Designing a minibinder against a YozE family protein

The target, a YozE family protein from Bacillota: MSNINFKTWLIEASKDNDKFIKLLKLMETDSNFPEDDGKDSILIYLRVKNAGPEIMAAFEEAWEEYTKSK

The starting design, a 91-residue minibinder: SRLLRRAKRAIRKFERNARKARRIIASMEGEGSQDRLLRVLLKIARALKEMERAYEEGKETGAASEEDVEFMKEEAKKHRRKLEKIQELLQ

This is the structural model for those sequences.
């Protein structure tokens, strides 16, 4: 269905490639990750945690693909 | 209106937490500061989302006067710029 949340979408998108795997692992291992709060909240989380340029770039790409898939 | 009251509550929540965030960032350091900063920043982001939702609902449904829709639009724009400036402090 077209209204899936970002985490669910990301799991499916990651079946055929590894570019989002570090981001997905971060989402799965930290219960404080703001899955339901949207782009601003995820960016804030990543910046506060100093996630690094690889994860930041992966998130921007994943979010862009996610919004296009709606 | 109901939508205007929701928007004004979100504005107050945004402003309160923005002051807290700026103070935490200015003081820097101390273990636990990172977690507290994160929680405060997430409250700011949620408040902005509520402002934007109130505007969109008022625009789409006609449940708010044209004057109130314009107020909510301008407030949401102003506060989005404020959040962007706060995030620049994290870089």
């Amino acid at each position: 269905m077209s209204n899936i949340n970002f985490k669910t979408w990301l799991i499916e998108a990651s079946k055929d490639n590894d570019k989002f795997i570090k981001l997905l692992k971060l989402m799965e291992t930290d219960s404080n990750f703001p899955e339901d709060d949207g782009k601003d909240s995820i960016l804030i989380y990543l910046r506060v945690k100093n996630a690094g340029p690889e994860i930041m770039a992966a998130f921007e790409e994943a979010w862009e693909e996610y919004t296009k898939s709606k | 209106s109901r939508l205007l009251r929701r928007a004004k509550r979100a504005i107050r929540k945004f402003e309160r937490n923005a002051r807290k965030a700026r103070r935490i960032i200015a003081s820097m350091e101390g273990e636990g500061s990172q977690d507290r900063l994160l929680r405060v920043l997430l409250k700011i982001a949620r408040a902005l989302k509520e402002m934007e939702r109130a505007y969109e609902e008022g625009k789409e449904t006609g449940a708010a006067s044209e004057e109130d829709v314009e107020f909510m639009k301008e407030e949401a724009k102003k506060h989005r710029r404020k959040l962007e400036k706060i995030q620049e402090l994290l870089q």

The target site combines helical residues (Asp40, Ser41, Ile44, Tyr45, Arg47, Val48, Lys49) with nearby loops (Asp30, Asn32, Pro34, Asp37, Asn50). The binder meets it with its second and third helices. All structures and binding outcomes here are computational predictions, and none comes from an assay. Edits always name binder residues, and each round modifies the running best and is compared with it.

Round 1. What does Leu38→Val + Ala45→Tyr do? Leu38 rests on target Tyr45 and Val48, while Ala45 only grazes target Asp40, Ser41 and Ile44.

Result: Predicted affinity rises, and both edits carry forward. Val38 keeps both partners, and the new tyrosine lies against all three residues that alanine grazed. Its ring probably fills spare room, though the edits are not separated.

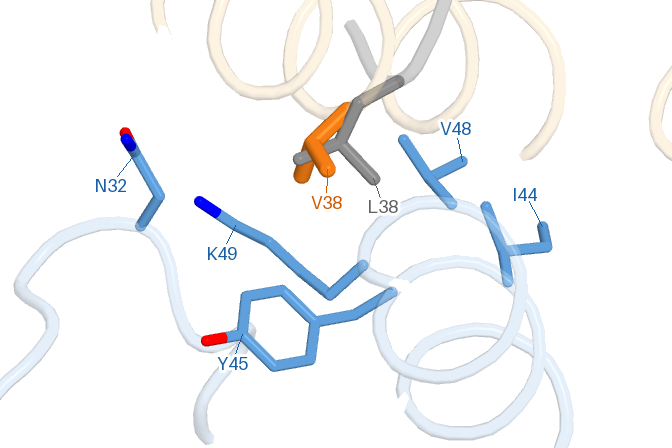
Leu38→Val near target Tyr45 and Val48, with the old side chain gray, the new one orange and target residues blue. Each close-up shows one of several predicted models, with close polar atoms joined by dashes; only those that persist from model to model count as bonds in the text.

Round 2. How does Gln87→His + Glu88→Arg fare? Gln87 hydrogen-bonds to target Arg47, and Glu88 has no lasting partner.

Result: It ranks far worse. His87 keeps the bond, Arg88 finds no partner, and binder Leu90 leaves target Val48. These small changes hardly explain the drop.

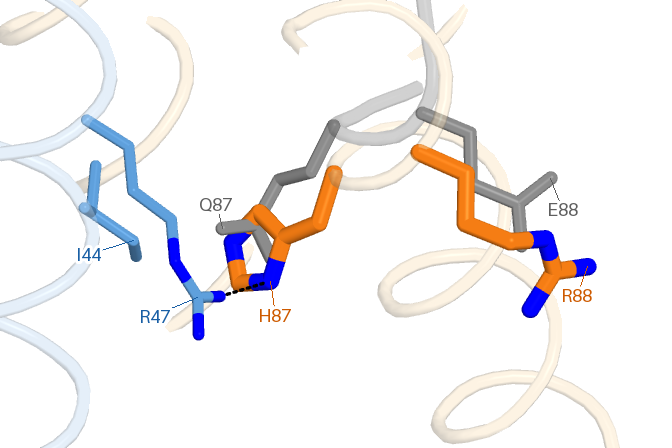
Gln87→His + Glu88→Arg with target Ile44 and Arg47.

Round 3. What about Tyr45→Glu + Arg46→Tyr + Gln87→Asp? The tyrosine covers target Asp40, Ser41 and Ile44, Arg46 forms a salt bridge with target Asp37, and Gln87 bonds to target Arg47.

Result: Predicted affinity falls sharply, with no reliable binding arrangement. Adding acids and removing an arginine probably suits the target's aspartates poorly.

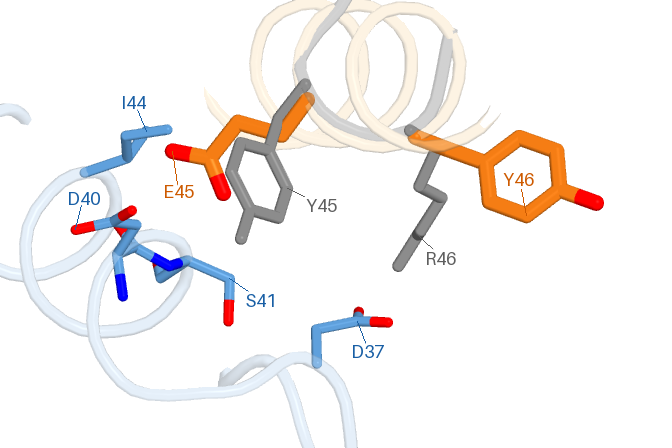
Tyr45→Glu + Arg46→Tyr, overlaid on the earlier pose, with target Asp37, Asp40 and Ile44.

Round 4. What follows from Gln34→Tyr + Tyr45→Gly + Gln87→Tyr? Gln34 bonds to the backbone of target Val48 and touches target Lys49, binder Tyr45 covers target Ile44, and Gln87 holds target Arg47.

Result: The variant badly underperforms in silico, and its placement is uncertain. Glycine removes the ring and tends to weaken helices, which may contribute.

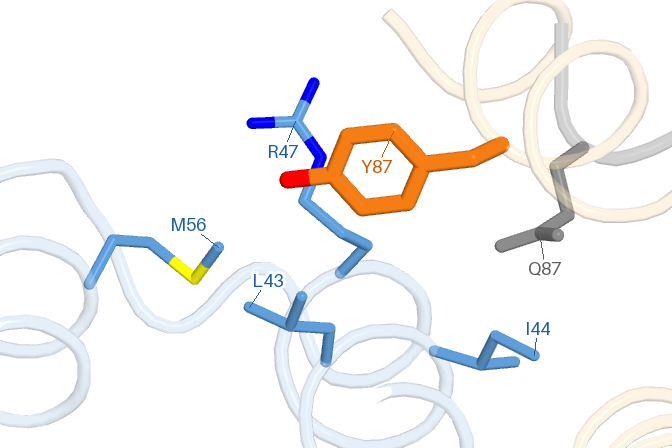
Gln87→Tyr near target Ile44 and Arg47.

Round 5. How does Lys49→Arg + Gln87→His compare? Binder Lys49 has no regular partner, and Gln87 bonds to target Arg47.

Result: This pair ranks much worse. His87 retains the bond and adds contact with target Ile44, so the contacts offer no explanation. Histidine, shared with round 2, is the likelier suspect.

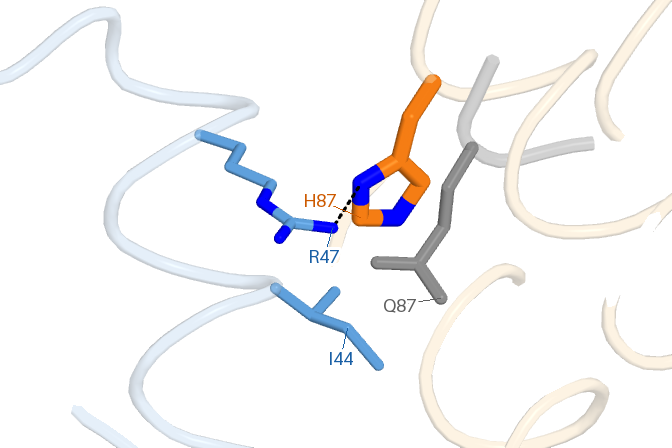
Gln87→His beside target Ile44 and Arg47.

Round 6. What happens with Leu42→Arg + Tyr45→Gln + Arg46→Glu? Leu42 sits on target Pro34 and Ser41, the tyrosine on target Asp40, Ser41 and Ile44, and Arg46 pairs with target Asp37.

Result: Predicted affinity decreases steeply, and no dependable complex emerges. Likely causes are lost nonpolar surface and repulsion between Glu46 and target Asp37.

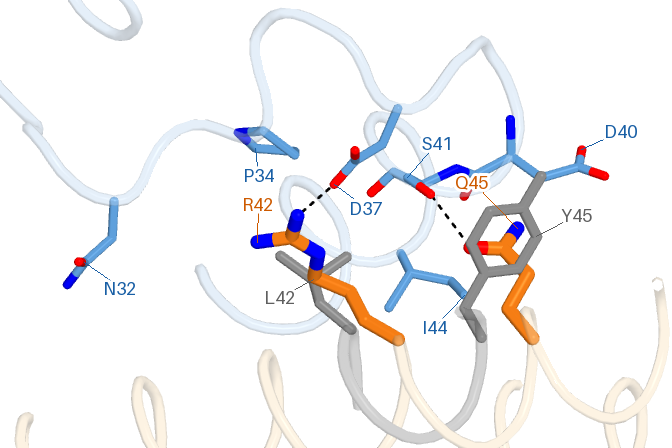
Tyr45→Gln + Leu42→Arg with target Pro34, Asp40, Ser41 and Ile44.

Round 7. And Val38→Thr + Leu41→Gln + Gln87→Leu? Val38 touches target Tyr45 and Val48, Leu41 touches target Ile44, and Gln87 bonds to target Arg47.

Result: These edits are expected to hurt greatly, and the binder cannot be placed with confidence. Polar groups may suit the hydrophobic patch poorly, and leucine's side chain cannot hydrogen-bond.

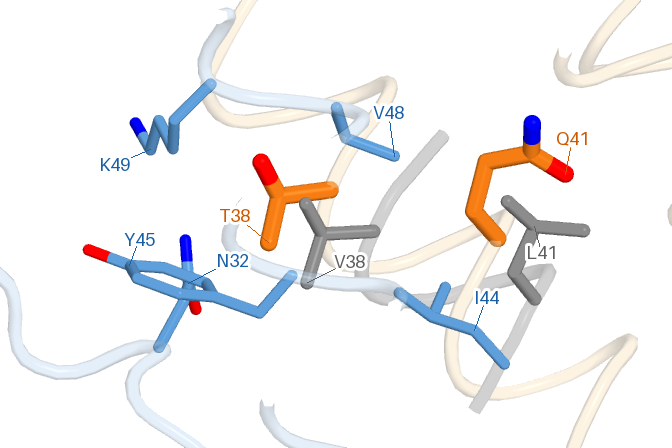
Val38→Thr + Leu41→Gln near target Ile44, Tyr45 and Val48.

Round 8. What comes of Gln34→Glu + Leu42→His? Gln34 bonds to the backbone of target Val48, and Leu42 lies against target Pro34 and Ser41.

Result: Predicted affinity falls. Glu34 trades that bond for a salt bridge with target Lys49, and His42 bonds to the backbone of target Ser41. Binder Arg46 loses target Asp37, and the new polar contacts apparently fail to compensate.

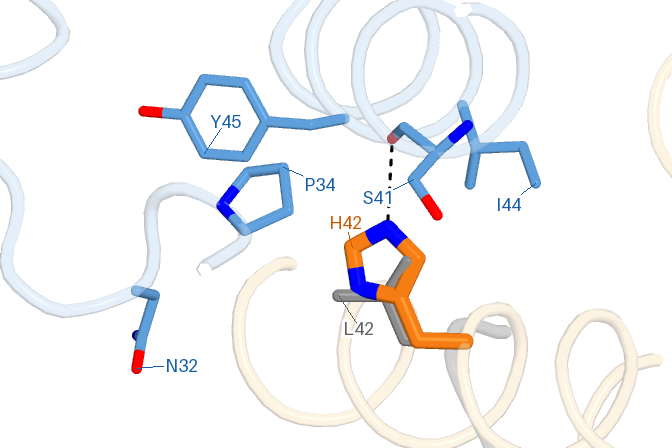
Leu42→His with target Pro34, Ser41 and Ile44.

Round 9. What does Tyr45→Ala + Lys49→Arg change? The tyrosine spans target Asp40, Ser41 and Ile44, while the lysine has no steady partner.

Result: The design ranks worse. Ala45 only brushes target Ser41 and Ile44, and Arg49 scarcely reaches target Asp37 and Ser41. This supports the inference that the ring usefully fills space.

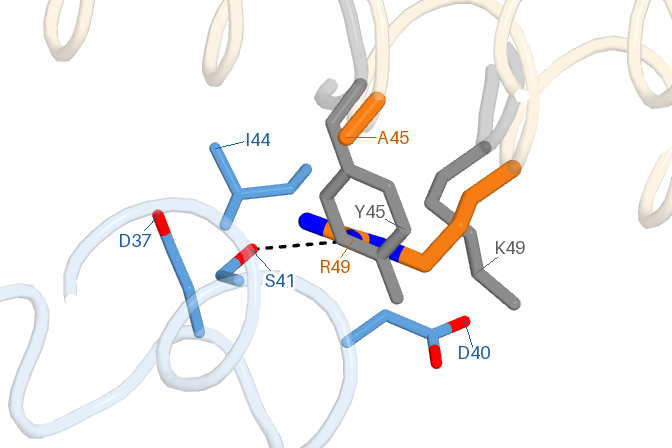
Tyr45→Ala + Lys49→Arg with target Asp37, Ser41 and Ile44.

Round 10. How does Glu31→Ile + Leu42→Asn + Arg46→His perform? Glu31 skims target Lys49, Leu42 rests on target Pro34 and Ser41, and Arg46 pairs with target Asp37.

Result: Predicted affinity decreases greatly. Ile31 stays marginal, Asn42 swaps packing for a hydrogen bond to target Ser41, and His46 hardly meets target Asp37. The lost packing and salt bridge probably both matter.

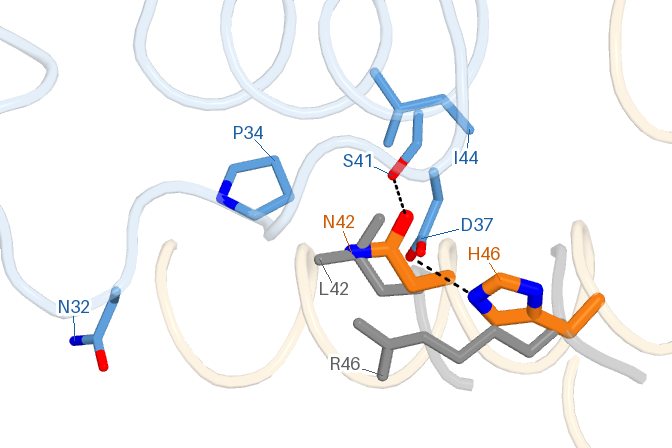
Leu42→Asn + Arg46→His near target Pro34, Asp37 and Ser41.

Round 11. What about Tyr45→Phe + Arg80→Ile? The tyrosine covers target Asp40, Ser41 and Ile44, and Arg80 forms a salt bridge with that same aspartate.

Result: It underperforms in silico by a wide margin. Phe45 misses target Ser41, Ile80 has no partner, and binder Gln34 and Gln87 lose their hydrogen bonds. The missing charge may matter, but its effect cannot be separated from the missing hydroxyl's.

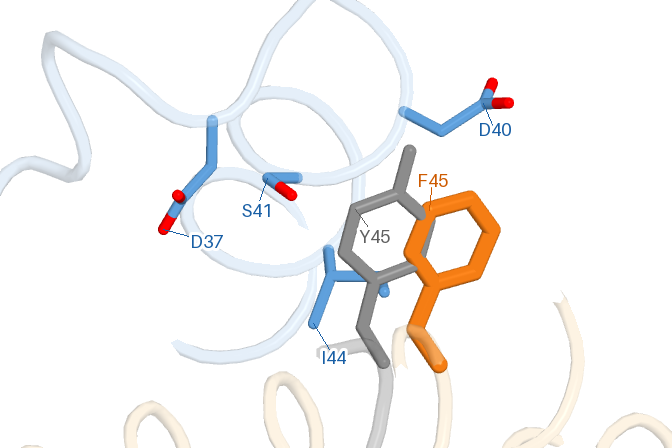
Tyr45→Phe against target Asp40, Ser41 and Ile44.

Round 12. What is the effect of Leu42→Tyr + Arg80→Lys? Leu42 contacts target Pro34 and Ser41, and Arg80 pairs with target Asp40.

Result: The pair ranks far worse and yields no trustworthy pose. Tyrosine may be too bulky here, or lysine may lack arginine's reach.

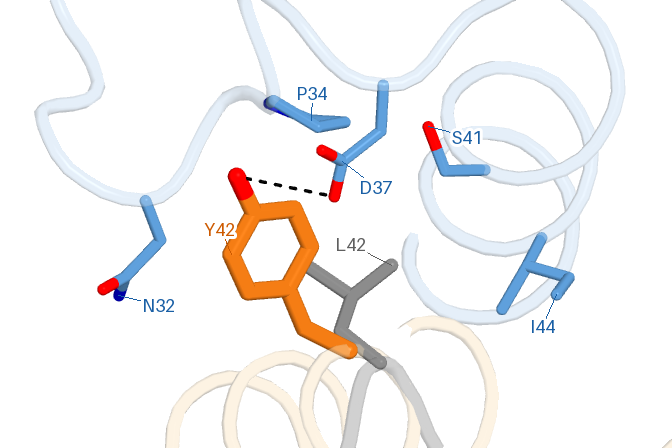
Leu42→Tyr near target Pro34 and Ser41.

Round 13. What does Gln34→Arg + Ile44→Val + Lys49→Arg bring? Gln34 bonds to the backbone of target Val48 and leans on target Val48 and Lys49. Binder Ile44 and Lys49 have no lasting target contacts.

Result: Predicted affinity increases, and all three edits carry forward. Arg34 keeps the backbone bond, while Val44 and Arg49 stay clear of the target. Target Lys49 gains a salt bridge with binder Glu31 and contact with binder Val38, and binder Arg39 meets target Asn32. The helix may sit more snugly, but no single edit can be credited.

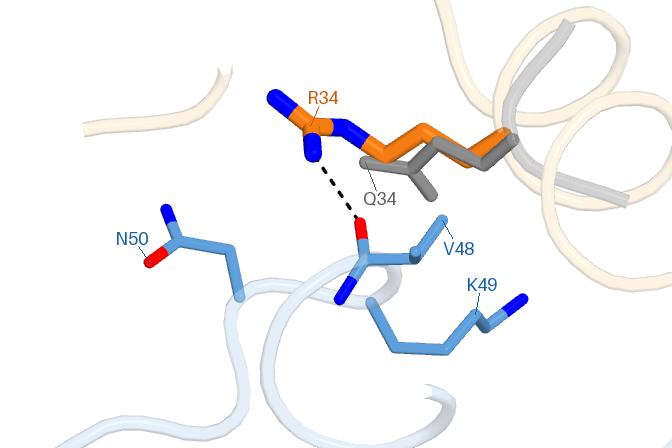
Gln34→Arg with target Val48, Lys49 and Asn50.

Round 14. How does Arg34→Tyr + Gln87→Tyr fare? The old residues hydrogen-bond to the backbone of target Val48 and to target Arg47, respectively.

Result: Predicted affinity falls a long way. Both rings touch the target, but neither keeps its bond. The binder shifts, and Val38 leaves target Tyr45 and Lys49, suggesting that those bonds help position the helices.

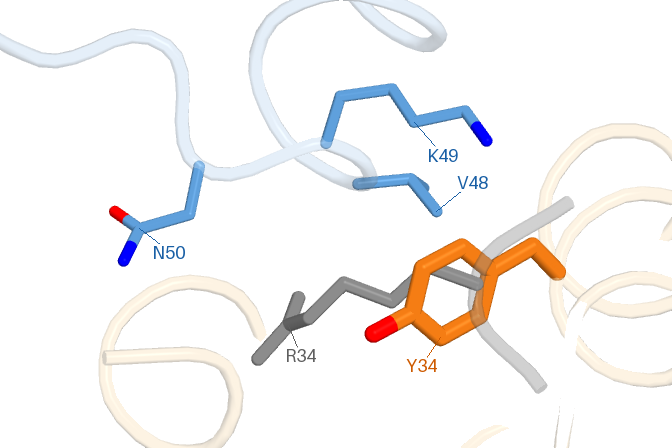
Arg34→Tyr beside target Val48 and Lys49.

Round 15. And Arg34→Tyr + Asp35→Trp + Gln87→Lys? Arg34 holds the backbone of target Val48, Asp35 pairs with target Lys49 while lying near like-charged target Asp30, and Gln87 bonds to target Arg47.

Result: The combination is expected to hurt badly, leaving the binder's position unresolved. Tryptophan cannot form the salt bridge, and Lys87 may repel target Arg47.

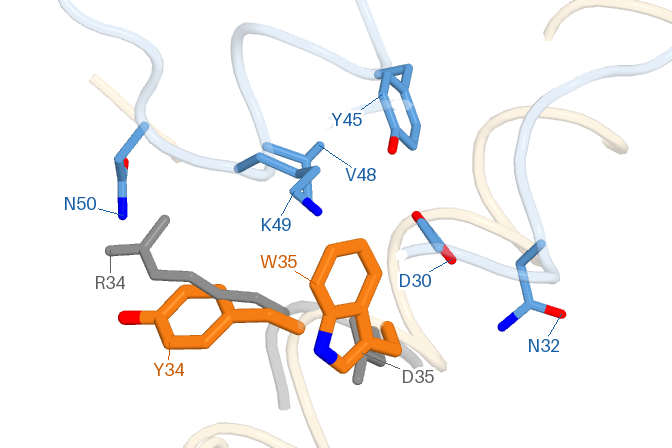
Asp35→Trp + Arg34→Tyr near target Asp30, Val48 and Lys49.

Round 16. What follows from Leu41→Ile + Arg80→Pro? Leu41 rests on target Ile44, and Arg80 pairs with target Asp40.

Result: The variant ranks worse. Ile41 adds contact with target Val48, but Pro80 loses the salt bridge and may disturb the third helix.

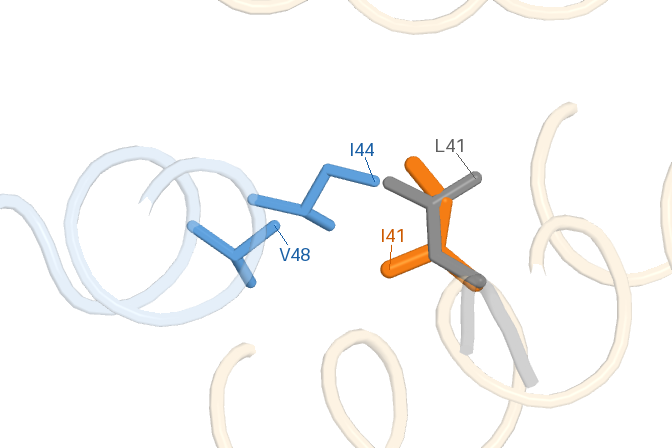
Leu41→Ile with target Ile44 and Val48.

Round 17. What does Arg34→Gln + Val38→Leu + Ala47→Ser do? Arg34 bonds to the backbone of target Val48, Val38 nestles against target Tyr45, Val48 and Lys49, and Ala47 has no regular partner.

Result: Predicted affinity decreases. Gln34 keeps the bond and Ser47 stays unengaged, but Leu38 touches only target Asn32 and Tyr45, and binder Glu31 loses its salt bridge. The smaller valine may fit better.

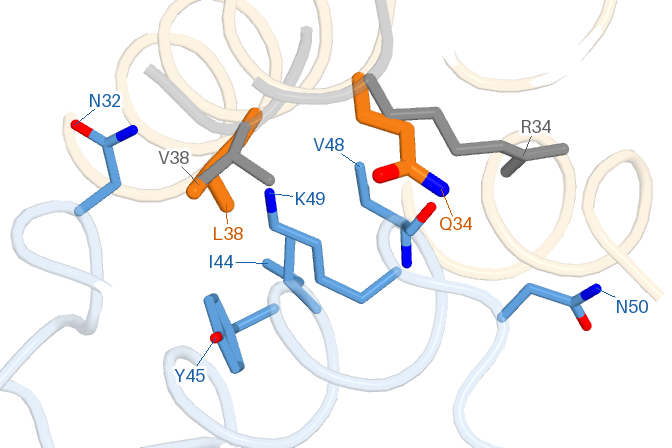
Val38→Leu + Arg34→Gln near target Asn32, Tyr45, Val48 and Lys49.

Round 18. How does Leu41→Met + Tyr45→Lys compare? Both old residues touch target Ile44, and the tyrosine also covers target Asp40 and Ser41.

Result: It underperforms in silico. Met41 keeps its contact, but Lys45 misses target Ser41, and binder Leu42 slips off target Ile44. A flexible chain probably fills this space less well than a ring.

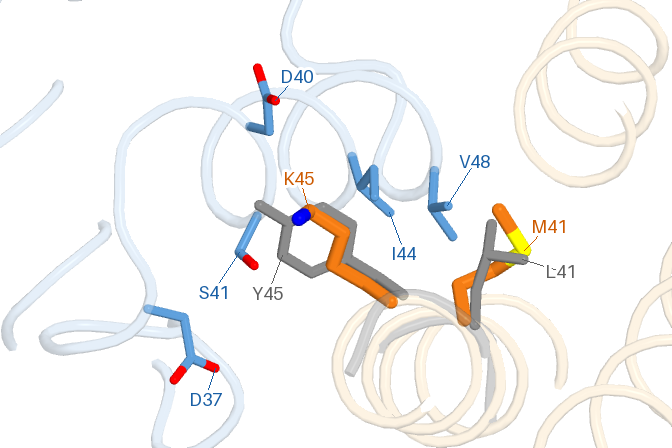
Tyr45→Lys + Leu41→Met with target Asp40, Ser41 and Ile44.

The overall best comes from round 13 and carries Gln34→Arg + Leu38→Val + Ile44→Val + Ala45→Tyr + Lys49→Arg. It ranks far better than the start, with a confidently predicted interface.

Its sequence: SRLLRRAKRAIRKFERNARKARRIIASMEGEGSRDRLVRVLLKVYRALREMERAYEEGKETGAASEEDVEFMKEEAKKHRRKLEKIQELLQ

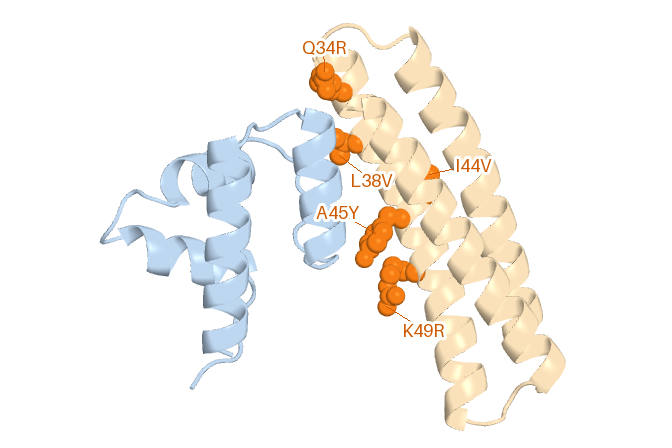
The final complex, with the target pale blue, the binder pale orange and side chains changed from the start as orange spheres.

What does this target want from a binder? The predictions favor a hydrophobic center: binder Leu37, Val38, Leu41, Leu42 and Leu90 over target Pro34, Ile44, Tyr45 and Val48, with a tyrosine at binder position 45 spanning target Asp40, Ser41 and Ile44. Around it, they favor arginines at binder 46 and 80 for target Asp37 and Asp40, and acids at binder 31 and 35 for target Lys49. They also favor a hydrogen-bond donor, here arginine, at binder 34 for the backbone of target Val48, and glutamine at binder 87 for target Arg47.

They disfavor polar replacements in the center, giving up the binder's Tyr45 or either bridging arginine, and replacing Gln87. Since edits always come in groups, these preferences for individual positions remain inferences.